Target, a DUF3887 domain-containing protein from Actinomycetes: MNCLACGTPLPDRAGPGRKQQYCDSTCRSAARRQRQSVNSSLTSPSPAGTLGAVKAAHHQVLASQELLRDAVDRARAEGRTWQEIGEVLGTSRQAAFQRFGRPVDPVTGRPDVGLAGASDLALVLLGECVAGRFDRMRDGFDRTMRRELGAEQLATVWARVVGSVGRFERFGEPVQHLAGDITVVDVLLEFEAGQVTATVSFDRGGKVAGLFYRPA

Starting minibinder: MSKEEIKKNIEALKKMKKAIEKNDYNYKVFKISIEVDENGNIVFIPIFGKAPLPKEEVEKMIEALEKKL

Modelled complex:
């Protein structure tokens, strides 16, 4: 039975004609071909062939994601911070928490005020704002917020805050509460010439659903 | 802000207040800007998205905007 070549069809062989086979391990990977109808490029004529490869790759991703989740859970159980986990994963603290954080831990008492860890997420988001990384602020936005509020708008808003009250100096202690299904975090921002409360709201999935600034 | 913008912002805040009175915390508000006058009535800077605020704070924002009309 003839093999399916890597960029070469099954009966691809020397000469100007095609020859395909598993002719040479270096030149063909069956990943391609399959090809009974390949022409010079790879297009599987059988949906099951290319879709089967998609399904297999998807299954491997899901399995690896479960292993990663288990490893993150163990690190958290040992007391590792989301900062440390983010560094290992090459992501921000906020991205690590949003991907792996769990909304409920009734033993710690935090679920009574909504999403666990929301105060930390709000501080991370506002820290990106203070650092001028407005694209990074949007990493945690829900779909509506991402559509309505771009990085340039965020920068303009922050410039207006700074223009009103001066340079940012420090965060106050976050206060978190629940309003319906929305977790609300208020963070006092202290500036040279005034104070502003930033409010960050989160949906049940931990995405940022609202952001606003108001007088302290 | 123009008077038309002030009126639009007041109407949005009044709708938000009505929603809060009905325990509806999903009312969305987009891009309300309120200036602060020199006498220390700092009103605030923009609101985006779902912003469930205490009713009393929404009332203060409405009052501050009404003074600008």
């Amino acid at each position: 039975m003839n093999c399916l070549a890597c960029g070469t069809p099954l009966p691809d062989r020397a000469g100007p004609g095609r020859k395909q086979q598993y002719c040479d391990s270096t030149c063909r990977s069956a990943a391609r071909r399959q090809r009974q109808s390949v022409n010079s490029s790879l297009t599987s004529p059988s949906p099951a062939g290319t879709l089967g490869a998609v399904k297999a790759a998807h299954h491997q991703v899901l399995a690896s994601q479960e292993l990663l989740r288990d490893a993150v859970d163990r690190a958290r159980a040992e007391g590792r911070t989301w900062q440390e986990i983010g560094e290992v994963l090459g992501t921000s603290r906020q991205a690590a928490f949003q991907r792996f954080g769990r909304p409920v831990d009734p033993v710690t008492g935090r679920p009574d005020v909504g999403l666990a860890g929301a105060s930390d997420l709000a501080l991370v988001l506002l820290g990106e704002c203070v650092a001028g990384r407005f694209d990074r602020m949007r990493d945690g936005f829900d779909r509506t917020m991402r559509r309505e509020l771009g990085a340039e708008q965020l920068a303009t808003v922050w410039a207006r805050v700074v223009g009103s009250v001066g340079r940012f100096e420090r965060f106050g202690e976050p206060v978190q509460h629940l309003a319906g299904d929305i977790t609300v975090v208020d963070v006092l921002l202290e500036f040279e010439a005034g104070q502003v409360t930033a409010t960050v709201s989160f949906d049940r999935g931990g995405k940022v659903a609202g952001l606003f600034y108001r007088p302290a | 802000m123009s008077k038309e913008e002030i009126k639009k912002n007041i109407e949005a805040l009044k709708k938000m207040k009505k929603a809060i009175e009905k325990n509806d915390y999903n009312y969305k508000v987009f891009k309300i800007s309120i200036e602060v006058d020199e006498n220390g009535n700092i009103v605030f800077i923009p609101i985006f998205g779902k912003a469930p605020l205490p009713k009393e704070e929404v009332e203060k924002m409405i009052e501050a905007l009404e003074k600008k009309l």

All structures and binding effects described here come from computation, and none has been measured.

## Candidate 1

I47R is disfavored by the calculation. In the starting binder, I47 lies in the second strand, against target F212. With arginine there, the complex cannot be modelled reliably, so the contacts offer no explanation.

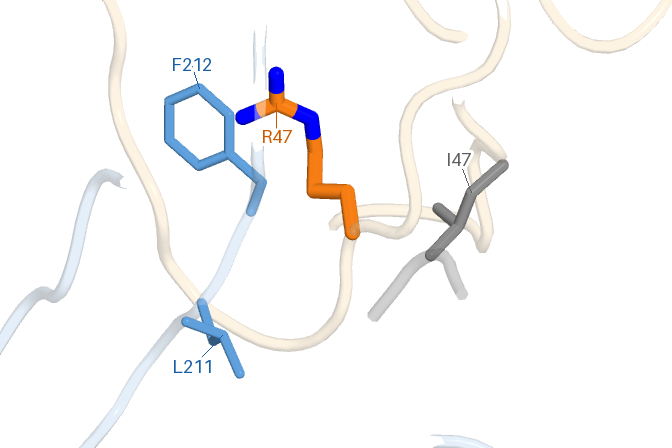
I47R beside target L211 and F212, with the old side chain gray, the new one orange and target residues blue. Only one of the repeated predictions is pictured each time, with dashes for its possible hydrogen bonds; the discussion ignores those that don't recur across predictions.

## Candidate 2

With N26W, predicted affinity falls. The binder's loop asparagine only grazes target I182, and tryptophan finds no lasting partner, so the added bulk appears to bring nothing to the interface.

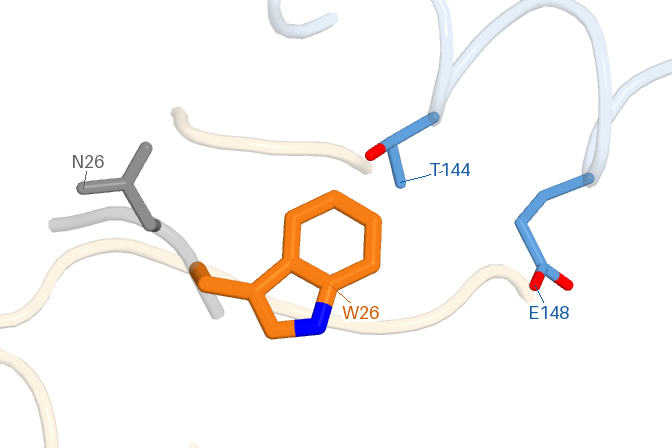
N26W with target T144 and E148, the old binder overlaid on the new pose.

## Candidate 3

I45A scores above the starting sequence. The isoleucine, in the binder's second strand, hardly reaches target Y213, whereas alanine rests against target R214. Binder F44 also gains contact with target V161, and binder K50 with target A209. A smaller side chain may let the strand settle closer. This becomes the parent sequence.

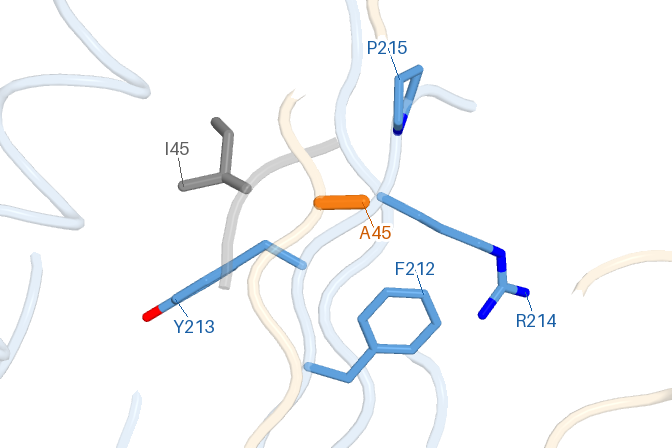
I45A with target F212, Y213, R214 and P215, the old binder overlaid on the new pose.

## Candidate 4

I47R, now on the A45 background, lowers computed binding. Arginine keeps isoleucine's contact with target F212, and binder K31 gains a hydrogen bond to the target's E148 backbone. However, binder K28 loses its hydrogen bond to target T144, while binder F30 and F44 part from target M145 and V157, respectively. The cost in this background may lie in those indirect changes.

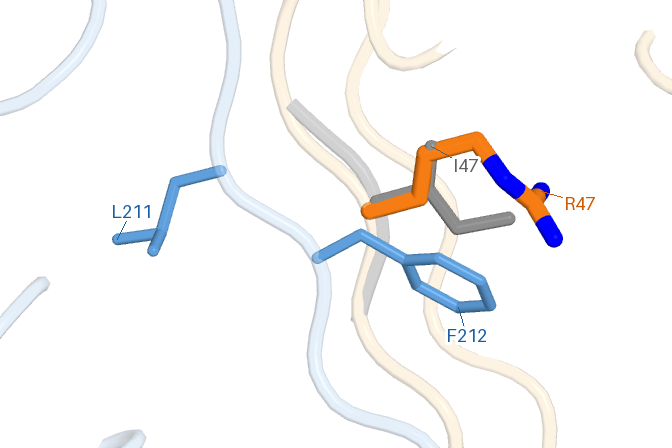
I47R beside target L211 and F212.

## Candidate 5

F48M leaves predicted affinity about level. Both side chains reach from the binder's second strand to target L149 and V157, and both residues pair with the backbone of target L211. Methionine gives up target M145 but touches L211 and Y213, suggesting that a flexible hydrophobic group can replace the ring. The parent sequence keeps F48.

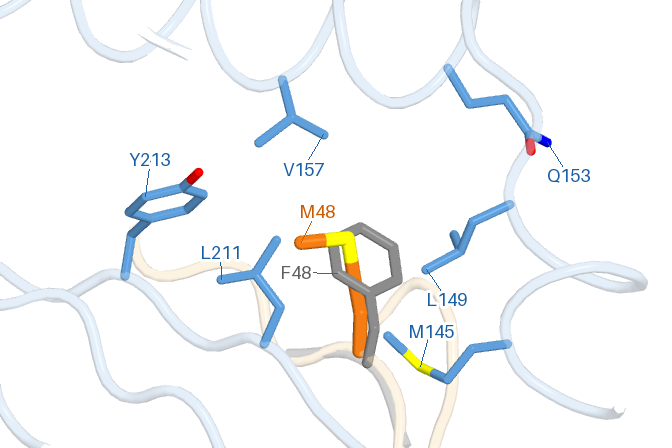
F48M among target M145, L149, Q153, V157, L211 and Y213.

## Candidate 6

Computed binding goes down with K50P. The binder's loop lysine lies against target I182 and A209, and its backbone hydrogen-bonds to target S201 and A209. Proline retains only the I182 contact, and the binder repositions. Its constrained ring and missing amide hydrogen probably suit this backbone pairing poorly.

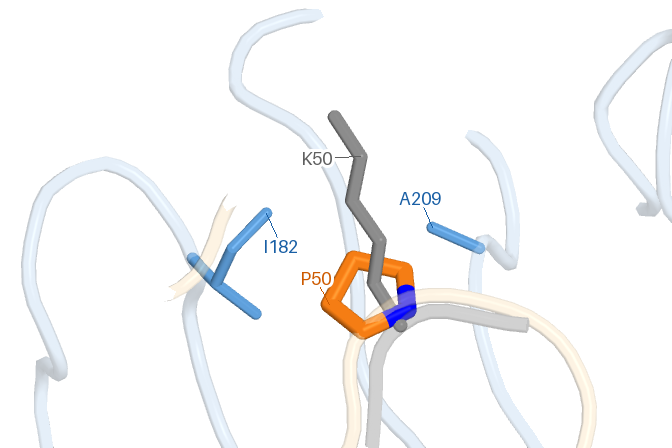
K50P with target I182 and A209, the old binder overlaid on the new pose.

## Candidate 7

K50S+M61R scores far below the parent sequence. Serine preserves the backbone hydrogen bonds but loses lysine's packing against target I182 and A209. In the binder's second helix, M61 covers target F212, while its replacement makes no stable contact. The binder moves, breaking the salt bridge from its E35 to target R160. Lost nonpolar packing is a plausible cause, though neither substitution can be blamed alone.

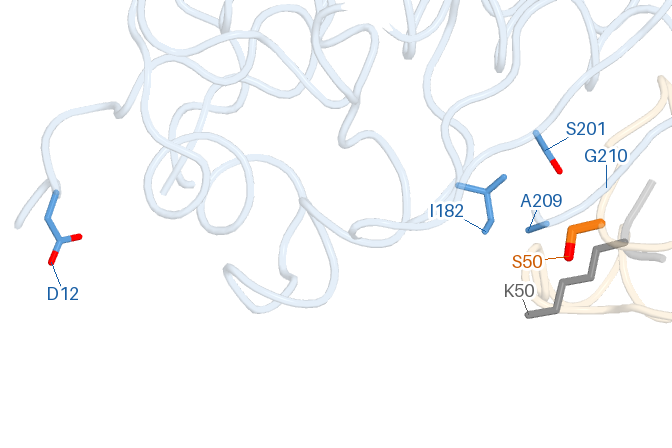
K50S with target D12, I182, S201, A209 and G210.

## Candidate 8

The calculation disfavors N26K+F30V. Binder N26 is only marginally involved, but the loop residue F30 spreads over target T144, M145 and E148. Neither replacement stays in contact, and the binder shifts, again losing the salt bridge to target R160. Losing the ring seems the likelier cause, although the pair is not separated.

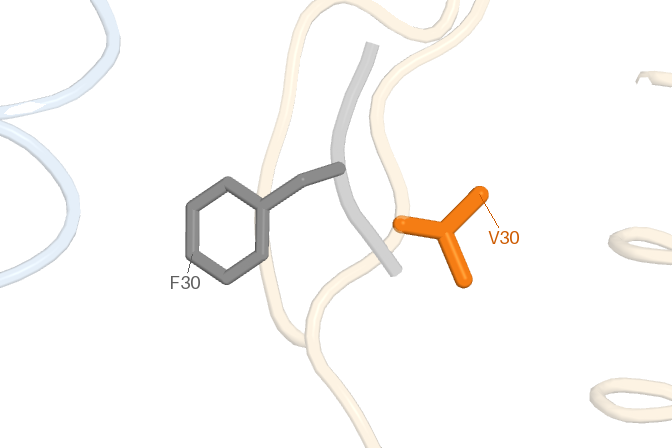
F30V, with the old binder overlaid on the new pose and no target residue near enough to draw.

## Candidate 9

Predicted affinity falls for F44H+I47Q. The binder's loop residue F44 leans on target V157, R160 and V161. Histidine instead meets target Y213 and R214 in a displaced complex, while glutamine retains the contact of binder I47 with target F212. The more polar ring may suit the valine patch less well, but either substitution could contribute.

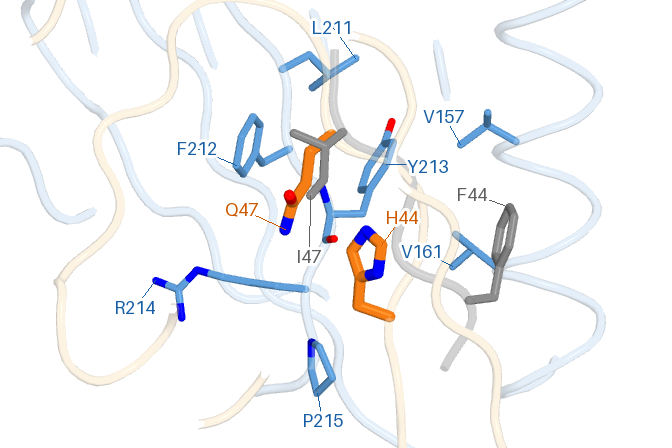
F44H+I47Q with target V157, V161 and L211 through P215.

## Candidate 10

L53A raises computed binding. In this binder loop, leucine touches target F212, and alanine reaches both F212 and R214. Binder Y25 and A51 gain contacts with target I182 and G210, respectively, and binder N23 hydrogen-bonds to the target's G180 backbone. Some packing at binder K50 and P52 is lost, but less bulk may allow a better overall fit. The parent sequence now carries I45A+L53A.

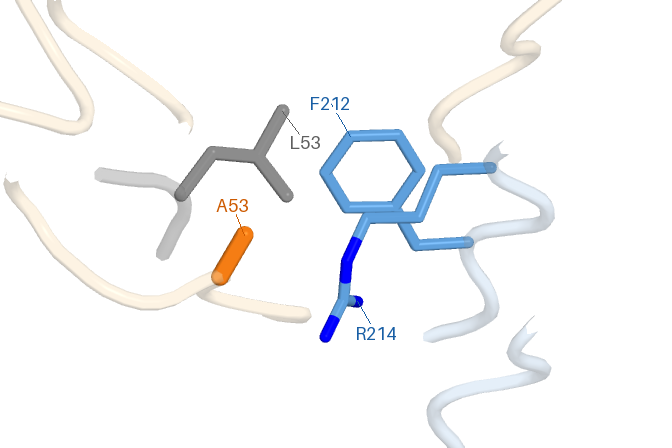
L53A beside target F212 and R214.

## Candidate 11

For E35F+A45M, predicted affinity falls steeply. The binder's loop glutamate forms a salt bridge with target R160, which phenylalanine can only lie against. Methionine at binder position 45 meets target F212 instead of R214, and the binder moves, weakening its loop contacts around target G180 and I182. Both the lost charge pair and the renewed bulk could matter.

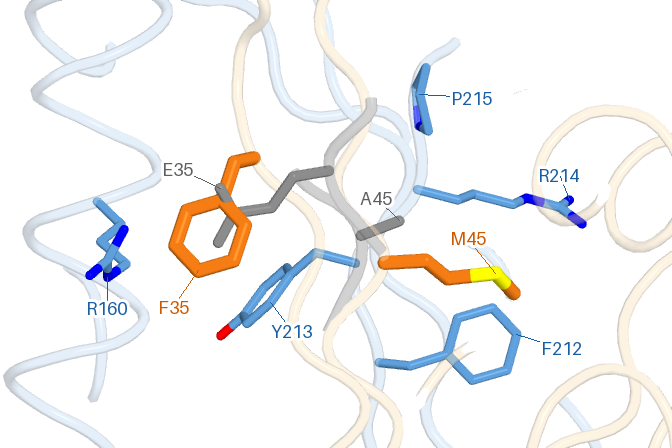
E35F+A45M with target R160 and F212 through P215.

## Candidate 12

P46V+I47R is favored by the calculation. The strand's own contacts persist: binder V46, like proline, touches target V157 and Y213 and pairs with the Y213 backbone, while binder R47 stays against target F212. Nearby, binder I42 gains target P215 and the binder's V43 backbone hydrogen-bonds to target R160, though binder N23 loses its hydrogen bond.

Valine suits a strand better than proline and may help accommodate the arginine that was disfavored earlier. However, P46V is not tested alone, and L53A is now present too. Both new substitutions enter the parent sequence.

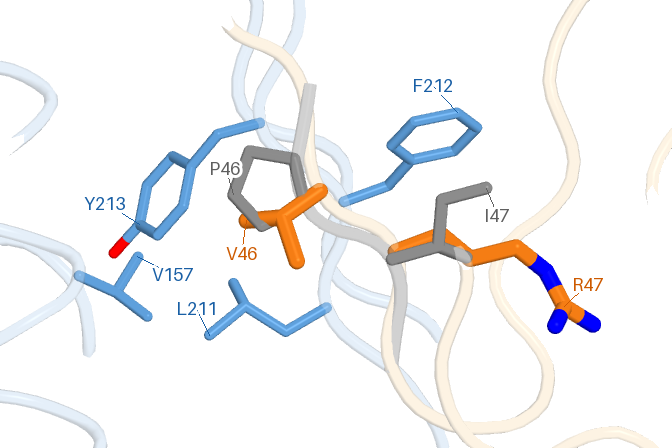
P46V+I47R with target V157, L211, F212 and Y213.

## Candidate 13

F30I scores below the parent sequence. Binder F30 by now spans target T144, M145, E148 and L149, but isoleucine holds none of them consistently. Binder F44 also leaves target V157. As with valine, hydrophobicity seems insufficient without phenylalanine's reach and shape.

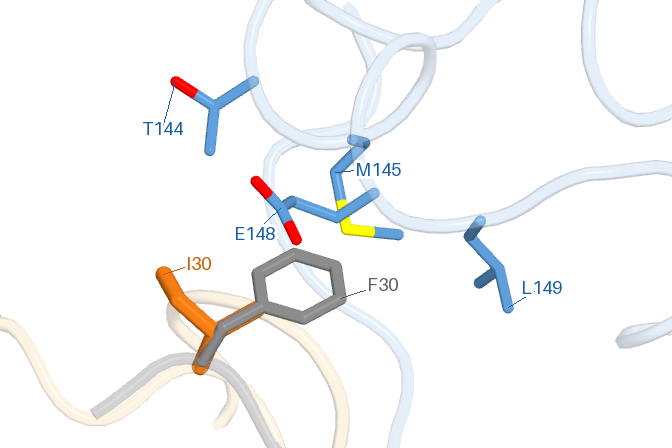
F30I near target T144, M145, E148 and L149.

## Candidate 14

With I42L+E57A, computed binding goes down. Leucine preserves the contact between the binder's loop and target P215. In the binder's second helix, alanine gives up glutamate's salt bridge and most of its packing with target R214. That loss is the more evident explanation, though it is not isolated.

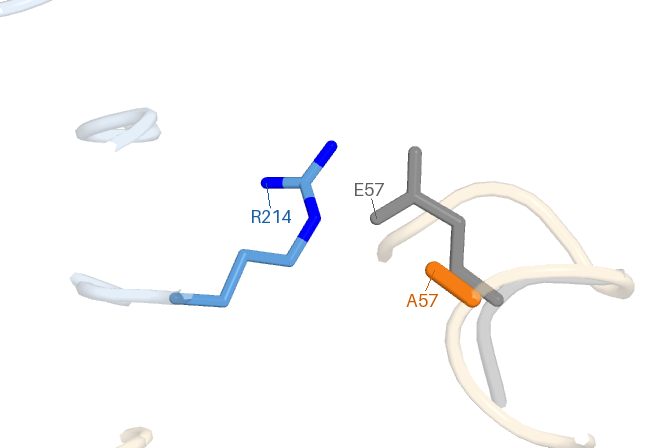
E57A beside target R214.

## Candidate 15

Y25F+F30Y is disfavored by the calculation. At binder loop position 25, the ring stays on target A179 and trades G180 for I182. Binder Y30 fails to hold the helical patch that F30 covers, and the binder's V43 backbone loses its hydrogen bond to target R160. The added hydroxyl may fit that patch poorly, but Y25F could share the cost.

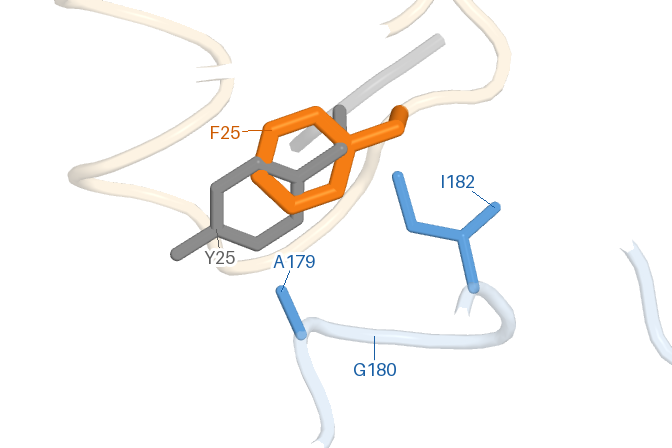
Y25F with target A179, G180 and I182.

## What the predictions favor

The best design carries I45A+P46V+I47R+L53A, with a confidently modelled interface and predicted binding far above that of the start: MSKEEIKKNIEALKKMKKAIEKNDYNYKVFKISIEVDENGNIVFAVRFGKAPAPKEEVEKMIEALEKKL

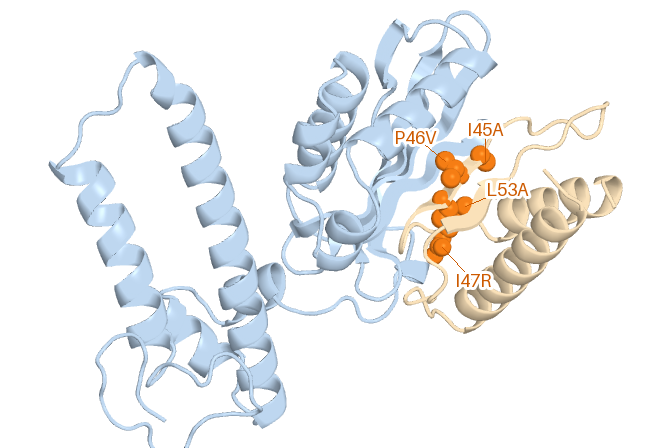
The final complex, with the target pale blue, the binder pale orange and side chains that differ from the start as orange spheres.

The predictions favor a binder that pairs along the target's strand, with backbone hydrogen bonds from binder positions 46, 48 and 50 to target Y213, L211 and A209, respectively. Proline is best avoided at 50, where lysine is retained. Valine at 46 with arginine at 47 is favored, but arginine alone is disfavored in both earlier backgrounds.

Hydrophobic side chains cover the target's helices: binder F30 against M145 and L149, F44 against V157 and V161, and phenylalanine or methionine at 48 against L149 and V157. Every candidate replacing F30 scores lower, whether with valine, isoleucine or tyrosine.

Near target F212 and R214, the calculation prefers alanine over bulkier residues at binder positions 45 and 53, with binder M61 kept as nonpolar cover. Binder E35 and E57 supply negative charges for target R160 and R214, and both appear worth keeping, although each is removed only alongside another substitution. Enlarging binder N26 brings no predicted benefit.